Student: One lysine on a helix of this target pairs with aspartates of the starting nanobody. The target is a DUF4878 domain-containing protein from Prevotellaceae: MTSCGGGGNTPKAVAEKAVKCLQDKDYDKFADLVYMKVKEGEDPEAGKKMLSGMMQGKADKMYEKKGGIKSYEALSEQIDESGESAVVKMKIMYGDGSDKEDDIKLKKDEQGNWKIDMGK

The nanobody starts as: QVQLQESGGGLVQAGGSLRLSCAASERKLSLIMAGWYRQAPGKEREFVATIDWFGDTDYADSVKGRFTISRDNAKNTVYLQMNSLKPEDTAVYYCAAFFDYDSTMEFYWGQGTQVTVSS

Predicted starting complex, target first:
């Protein structure tokens, strides 16, 4: 699947797409948006499947008890001076009327595509 | 060379306990999240337990109340305490983990360790 138009490869656009995947419970597509390095010789799809399964267990439990993700809004986008890392502040509104602000970290992969950075 | 090293498997009588361990060989790794999976002969690999970086856990219904996953971040080690073991728990148990290495998330499977529960 090719990315959407020019706005599809920005930290904001990728963060929004990631939250959209969680909203839609498409954890496989969510895992595609995450920066991941797999040891040479290992099946690259195994890590994606593991992450998708872990996210399914965690996200279903968390979001289901709040009535799911109702909507979301990027409040800010900060790209560092190197142009290689970013943080998007995301407001997420849940079906039960509660909300939360999360900072989503991103980094560019070797091909210049923004990916979710789950590292510390 | 980074490798996950599993230990603690073996033969045990029903009702007994085992503690599985899974550790990374490299000290510069930081554990992000991990899980245990198991595979009995002729069956698909199935979820057993997970633990995230906040320490929140999740368990398969078949092991809830009997198994406890835990982690020791200083040792980059994940444990599975298995109590009240039943013959149906017989399987190869696999550790899987995501580690942060130099600001990069890396994924590893362990080689598996056999657990056999005799009646």
């Amino acid at each position: 699947m090719t990315s959407c138009g020019g706005g599809g490869n920005t930290p904001k656009a990728v963060a929004e797409k990631a939250v959209k995947c969680l909203q839609d419970k498409d954890y496989d597509k969510f895992a595609d948006l995450v920066y991941m390095k797999v040891k040479e010789g290992e099946d690259p799809e195994a890590g994606k499947k593991m992450l998708s399964g872990m996210m399914q267990g965690k996200a279903d439990k968390m979001y289901e008890k709040k009535g799911g993700i109702k909507s979301y809004e990027a409040l800010s986008e900060q790209i560092d001076e190197s142009g290689e890392s970013a943080v998007v502040k995301m407001k997420i509104m849940y079906g039960d009327g509660s909300d939360k602000e999360d900072d989503i970290k991103l980094k560019k992969d070797e091909q210049g595509n923004w990916k979710i950075d789950m590292g510390k | 060379q980074v490798q996950l090293q599993e230990s603690g498997g073996g033969l045990v009588q029903a009702g007994g306990s085992l503690r599985l361990s899974c550790a990374a060989s490299e000290r510069k790794l930081s554990l992000i999240m991990a899980g245990w999976y198991r595979q009995a002969p002729g069956k698909e690999r199935e979820f057993v337990a997970t633990i995230d970086w906040f320490g929140d856990t999740d368990y398969a219904d078949s092991v809830k109340g009997r198994f406890t996953i835990s982690r020791d971040n200083a040792k980059n080690t994940v444990y599975l305490q298995m109590n009240s073991l039943k013959p149906e728990d017989t399987a190869v148990y696999y550790c899987a983990a995501f580690f942060d290495y130099d600001s990069t998330m890396e994924f590893y499977w362990g080689q598996g360790t056999q657990v056999t529960v005799s009646s």

Which lysine is it, and what lies nearby?

Tutor: It is target K58, near a methionine-rich patch that includes M50 and M54. Numbering runs sequentially along each chain, with no antibody scheme. Every structure and outcome here is a computed prediction, without laboratory measurement. Each trial is compared with the baseline, the best design so far.

Student: In the binder's CDR3, F98 rests against target M36, G47, M50 and L51. What does F98T do to complex formation?

Tutor: Complex formation is predicted to be disfavoured, and no reliable pose emerges. Threonine is probably too short and polar to fill this greasy patch.

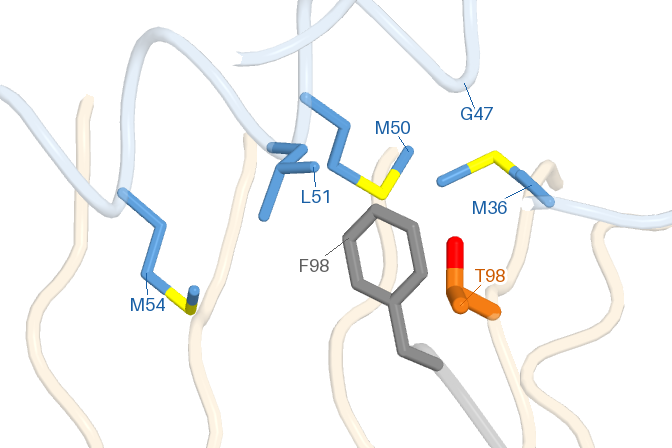
F98T beside target M36, G47, M50, L51 and M54, with the old side chain gray, the new one orange and target residues blue. Throughout, dashed lines are the polar contacts of just the one model drawn; only those that persist from model to model count as bonds in the text.

Student: I32 in CDR1 grazes target M118 and G119. True or false: I32R would impair recognition?

Tutor: False; predicted recognition stays about steady, so the baseline stands. The arginine approaches the like charge of target K120, but contacts rearrange elsewhere, perhaps compensating.

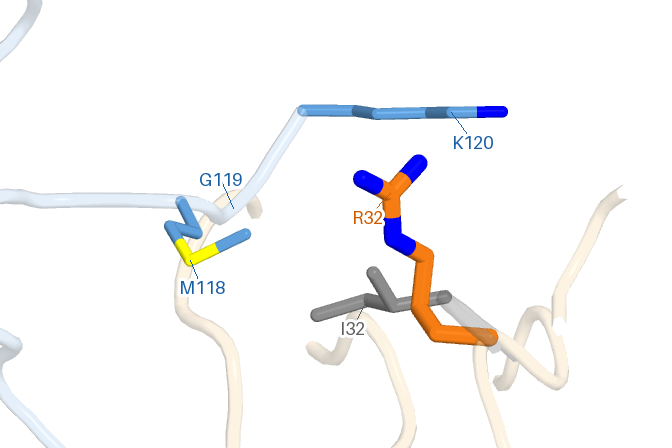
I32R beside target M118, G119 and K120.

Student: G35 in CDR1 skims target M50 and M54. D100 in CDR3 meets target G119 and hydrogen-bonds to the K120 backbone. Does G35V with D100Q help or harm binding?

Tutor: It harms predicted binding and leaves the pose uncertain. Valine might crowd the methionines, or glutamine might fit poorly, but their effects cannot be separated.

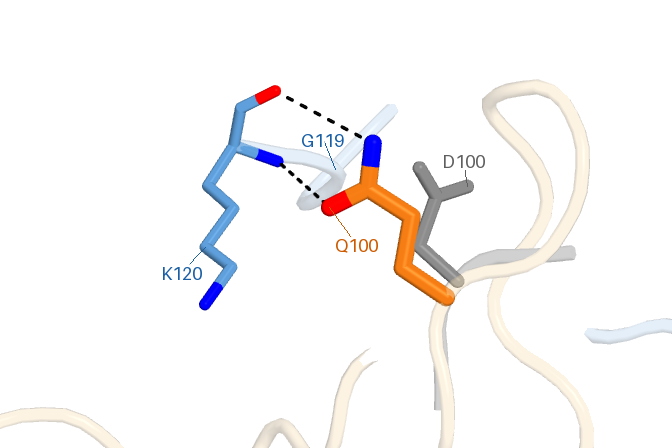
D100Q beside target G119 and K120.

Student: M33 in CDR1 lies against target L51 and M54. Is M33T enhancing, neutral or detrimental for affinity?

Tutor: Detrimental, by prediction, with no dependable placement of the binder. A short, branched threonine probably cannot reach the surface that methionine covers.

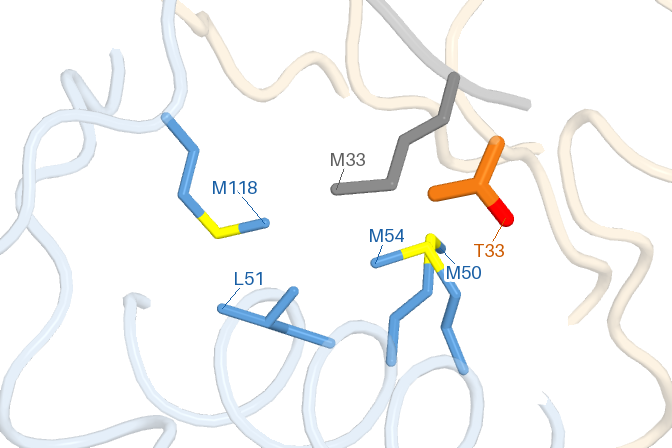
M33T beside target M50, L51, M54 and M118.

Student: D58 in CDR2 brushes target G57 and K61. F107 in CDR3 covers target A46, G47 and M50, and shares a backbone hydrogen bond with K37. Briefly, D58T plus F107E and binding?

Tutor: They impair modelled binding, and the pose is unresolved. Putting a charge on a nonpolar surface makes F107E a plausible cause, though D58T may contribute.

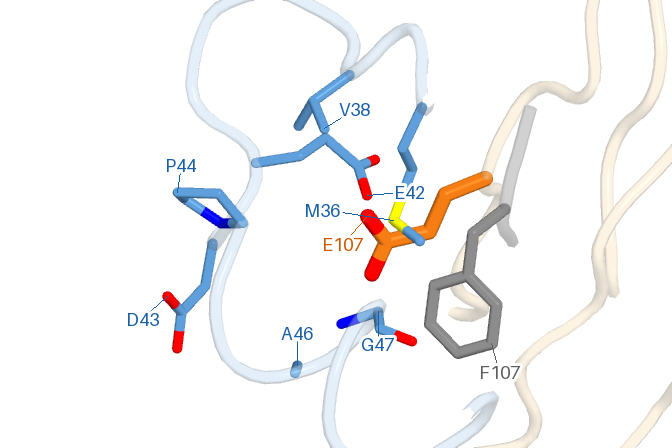
F107E beside target M36, V38, E42, D43, A46 and G47.

Student: Binder I32 only skirts target M118 and G119, while binder D100 contacts G119 and the K120 backbone. Would you expect I32L with D100N to loosen the hold?

Tutor: No, the predicted hold tightens, and both edits enter the baseline. The leucine stays in light contact, now with target K120 too. The asparagine keeps the hydrogen bond and also leans on K120. A neutral amide may settle more closely there, but neither edit is tested alone.

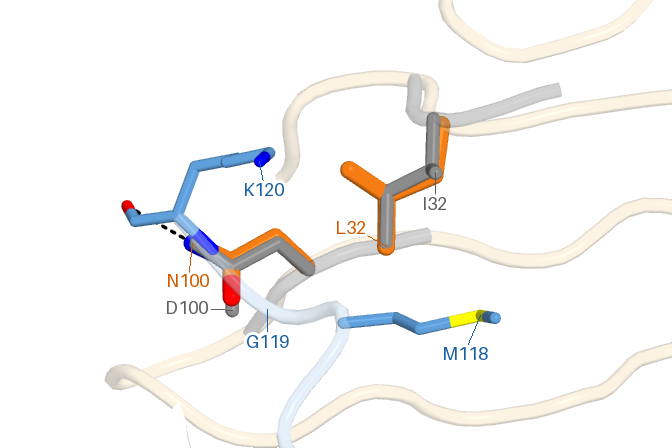
I32L and D100N beside target M118, G119 and K120.

Student: A97 in CDR3 grazes target M50, and binder N100 now engages target G119 and K120. How does complex formation respond to A97V with N100D?

Tutor: It is predicted to be disfavoured, so A97 and N100 stay. Valine finds no steady contact. Aspartate still engages target K120 but leaves G119, and binder M33 slips off target L51. Either the added bulk or the restored charge could be responsible.

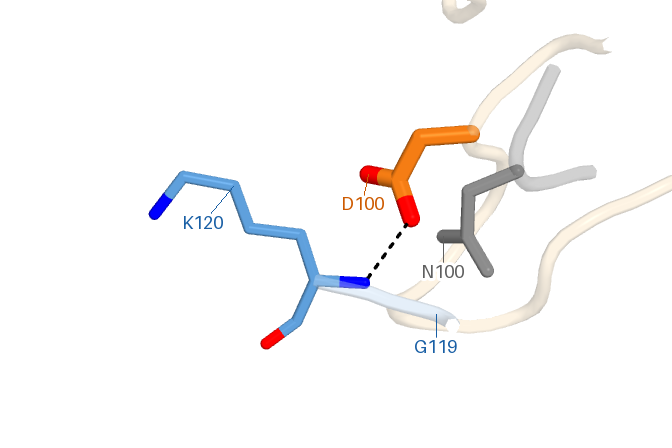
N100D beside target G119 and K120.

Student: The backbone of T57 in CDR2 hydrogen-bonds to target K61. M105 in CDR3 nestles against target M36 and M118 and pairs backbones with K37. Is it true that T57D with M105D would impair recognition?

Tutor: True; predicted recognition is greatly impaired, with no trustworthy pose. Burying aspartate between methionines is likely costly, although T57D's share is unknown.

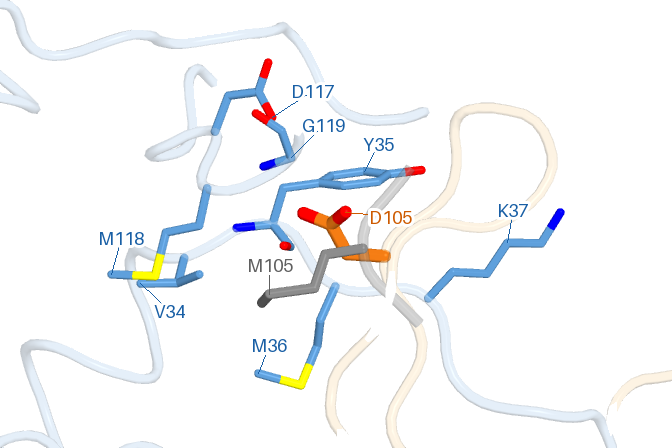
M105D, with the variant laid onto the earlier design's pose, beside target Y35, M36, K37 and M118.

Student: Binder M33 still lies on target L51 and M54. Plainly, does M33V help or harm?

Tutor: It harms computed binding severely, and no convincing pose appears. Valine is nonpolar, so greasiness alone seems insufficient. Like threonine, it is short and branches near the backbone, suggesting that this position needs reach and flexibility.

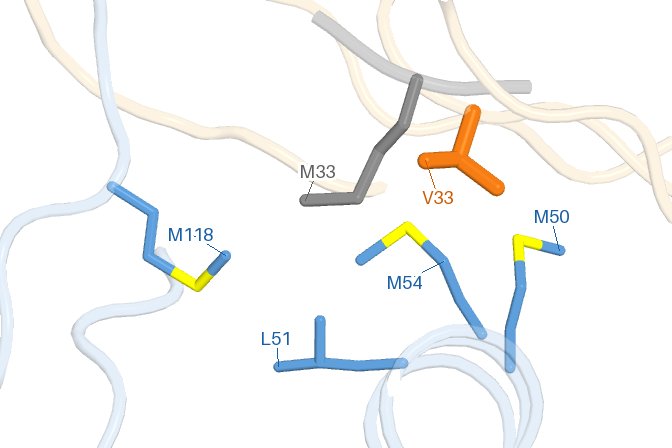
M33V beside target M50, L51, M54 and M118.

Student: Y108 in CDR3 leans on target K39. How would you classify the effect of Y108D on affinity?

Tutor: Neutral in the prediction, so tyrosine stays. Aspartate keeps the contact and adds a salt bridge to K39, while binder T57 and M105 lose contacts with target K61 and M36, respectively. An exposed ion pair may barely repay the cost of displacing water.

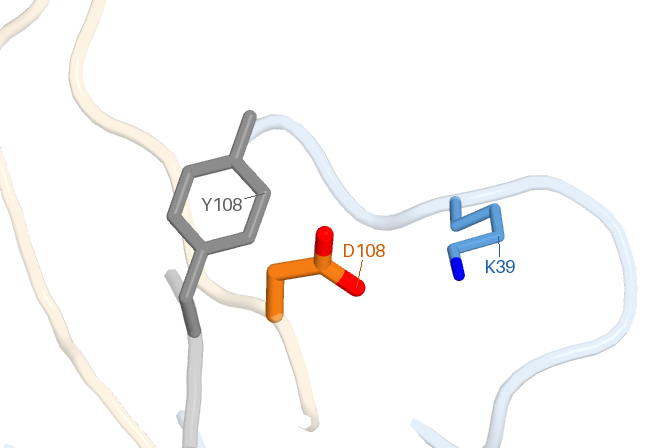
Y108D beside target K39.

Student: D52 in CDR2 forms a salt bridge with target K58, and binder M105 sits against target M36 and M118. In brief, what do D52Q and M105I together do to binding?

Tutor: They sharply impair predicted binding, leaving no reliable pose. Glutamine removes the charge, and isoleucine replaces a flexible chain with a branched one. Either or both could matter.

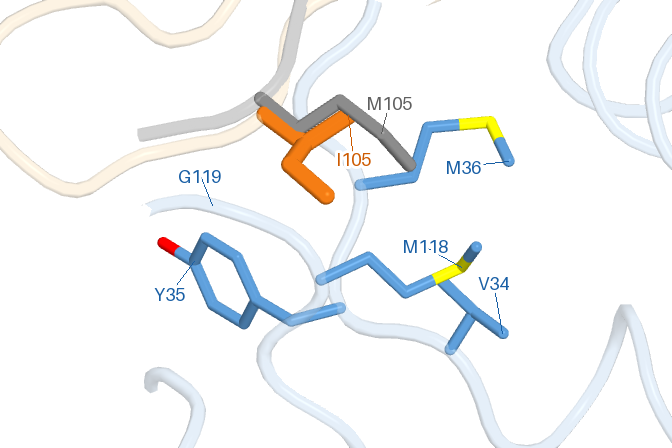
M105I beside target V34, Y35, M36, M118 and G119.

Student: S103 in CDR3 hydrogen-bonds through its backbone to target K107. Would S103Y loosen the hold?

Tutor: Yes, the modelled hold loosens. Tyrosine keeps that bond, while binder T57 loses its bond to target K61. The local contacts do not explain the decline.

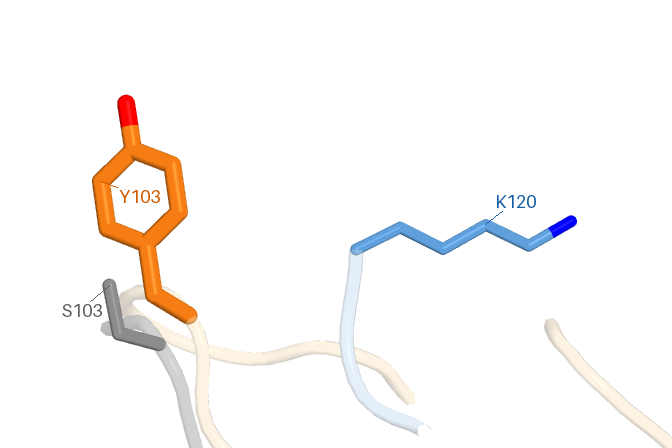
S103Y beside target K120.

Student: S30 in CDR1 has no steady target contact, and binder D58 only brushes target G57 and K61. What is the forecast for S30K with D58N?

Tutor: Complex formation is predicted to be essentially unaffected, and neither edit is kept. Neither new residue makes steady contact, which suggests peripheral positions. Binder A96 loses target M50 and binder N100 loses target K120, without an evident penalty.

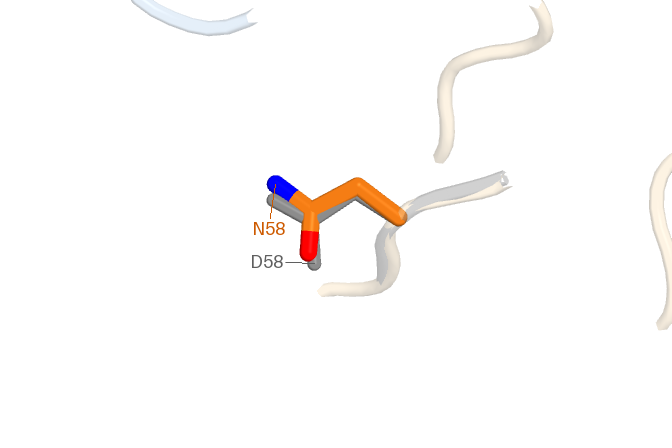
D58N, with the old binder laid onto the new pose and no target residue near enough to draw.

Student: Binder F98 spans target M36, G47, M50 and L51. True or false: F98M would impair recognition?

Tutor: True, as modelled. Methionine keeps target M36 and G47 but no longer packs against M50 or L51. Among other shifts, binder D52 loses its salt bridge to target K58. The broad, rigid ring may help position the rest of the interface.

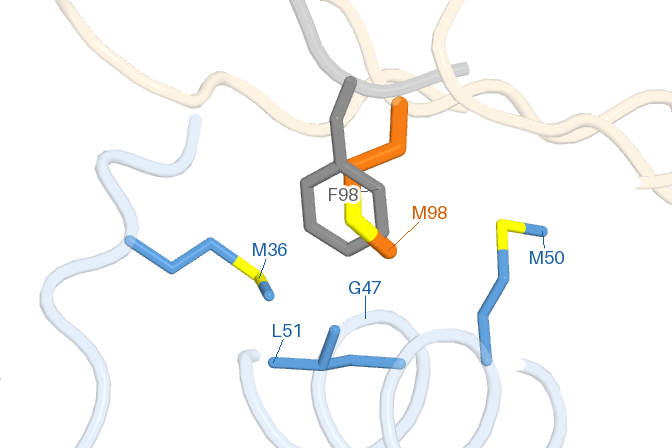
F98M beside target M36, G47, M50 and L51.

Student: F54 in CDR2 rests on target K58. Does F54D help or harm binding?

Tutor: It helps predicted binding and joins the baseline. The aspartate forms a salt bridge with K58, alongside binder D52 and D56, and binder T104 gains a hydrogen bond to target K107. K58 apparently suits another acidic partner better than an aromatic neighbour.

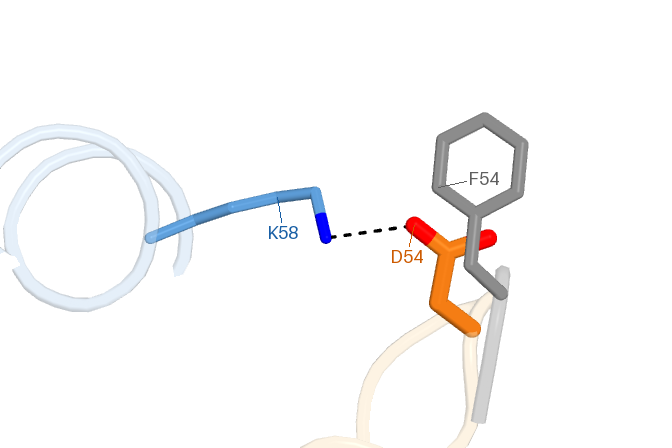
F54D beside target K58.

Student: Binder G35 skims target M50, and binder D52 pairs with target K58. Is G35P with D52G enhancing, neutral or detrimental?

Tutor: Strongly detrimental to predicted affinity, with the pose unresolved. Proline may distort the binder's strand, while glycine removes a charged partner for K58. This trial cannot apportion the loss.

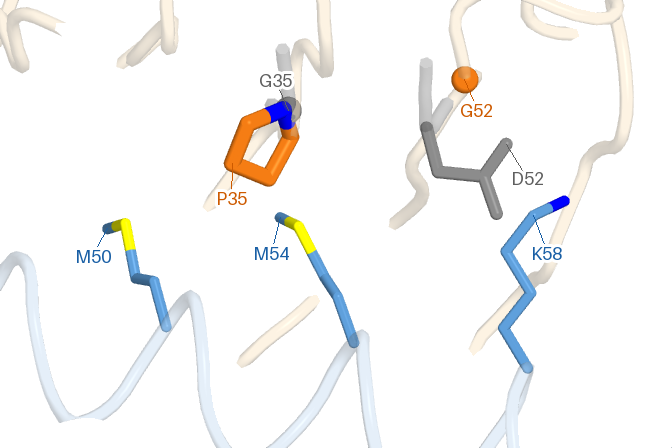
G35P and D52G beside target M50, M54 and K58.

Student: On this baseline, binder F98 still covers target M36, G47, M50 and L51. Briefly, F98T and binding here?

Tutor: It again impairs predicted binding. This time there is a pose, in which threonine merely grazes target M36 and M50. That supports the idea that a small side chain leaves the patch underfilled.

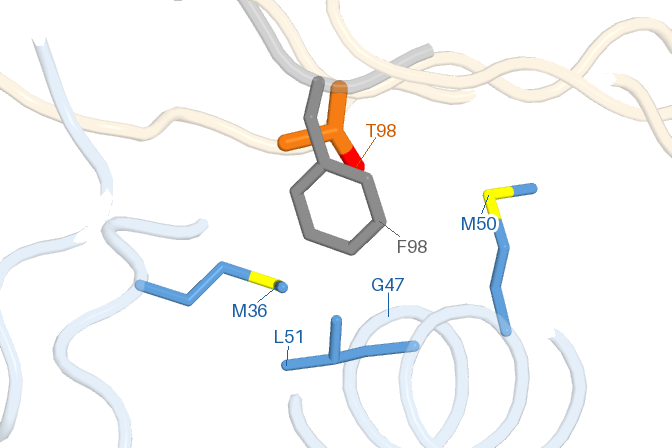
F98T beside target M36, G47, M50 and L51.

Student: E106 in CDR3 lies along target K37. Would you expect E106H to loosen the hold?

Tutor: No, it tightens the computed hold and is carried forward. Histidine still lies along K37. Elsewhere, binder D52 packs against target K58, binder D56 gains a salt bridge to target K61, and binder F107 reaches target V38. The benefit may be indirect, since the local contact does not explain it.

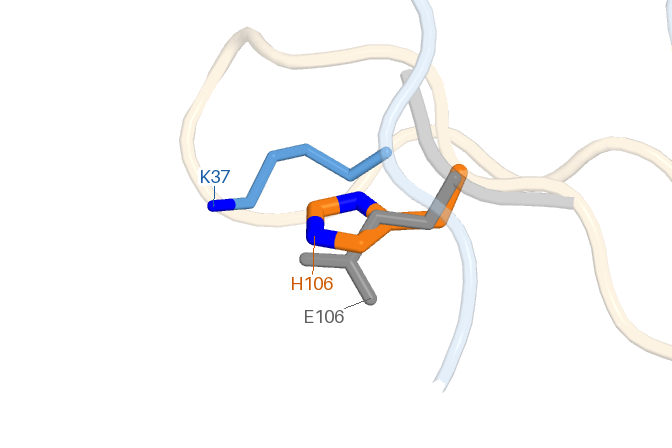
E106H beside target K37.

Student: A34 in CDR1 lightly touches target M50, and binder S103 has its backbone bond to target K107. What do A34G and S103R together do to complex formation?

Tutor: It is predicted to be favoured, and both enter the baseline. Glycine still grazes M50, while arginine keeps the backbone bond and lies against target K120. At target K61, binder T57's hydrogen bond replaces binder D56's salt bridge. Arginine's long chain may pack usefully despite the like charge, but glycine could also account for the gain.

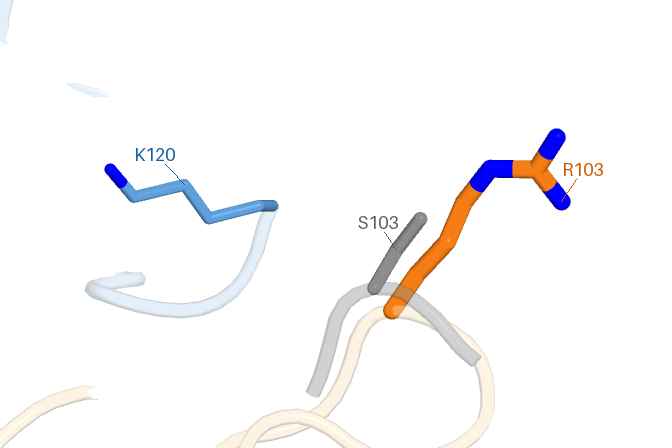
S103R beside target K120.

Student: Which design is best overall?

Tutor: The one carrying I32L, A34G, F54D, D100N, S103R and E106H. It is predicted to bind far better than the start, with a confidently modelled interface: QVQLQESGGGLVQAGGSLRLSCAASERKLSLLMGGWYRQAPGKEREFVATIDWDGDTDYADSVKGRFTISRDNAKNTVYLQMNSLKPEDTAVYYCAAFFNYDRTMHFYWGQGTQVTVSS

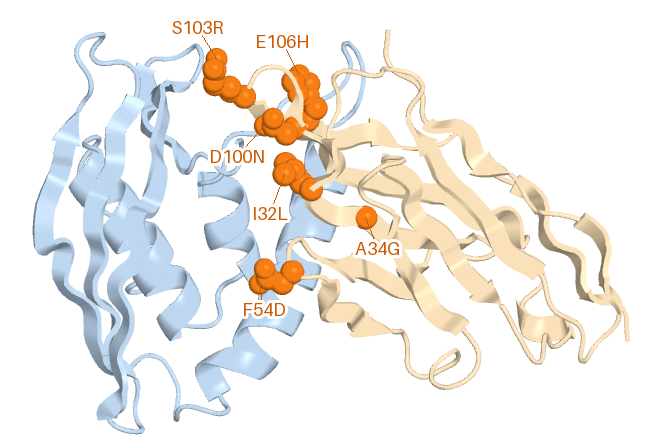
The whole final complex, with the target pale blue, the binder pale orange and side chains that differ from the start as orange spheres.

Student: What does this target want from a binder?

Tutor: The predictions favour well-shaped nonpolar side chains over its methionine-rich patch. The clearest cases are the binder's aromatic F98 and long, flexible M33. Binder M105 and F107 extend that cover and pair backbones with target K37, though they are only edited alongside other positions.

Around target K58, the predictions favour aspartates at binder positions 52, 54 and 56. Near target K120, they favour binder L32, N100 and R103, each adopted as part of a pair, and against target K37 they prefer histidine to glutamate at binder 106. An acid beside a lysine is therefore no guarantee of a gain.

They argue against short, branched residues at binder 33, giving up the ring at 98, and tyrosine at 103. More tentatively, they discourage acids at 105 or 107, replacing the glycine at 35, and removing the charge at 52.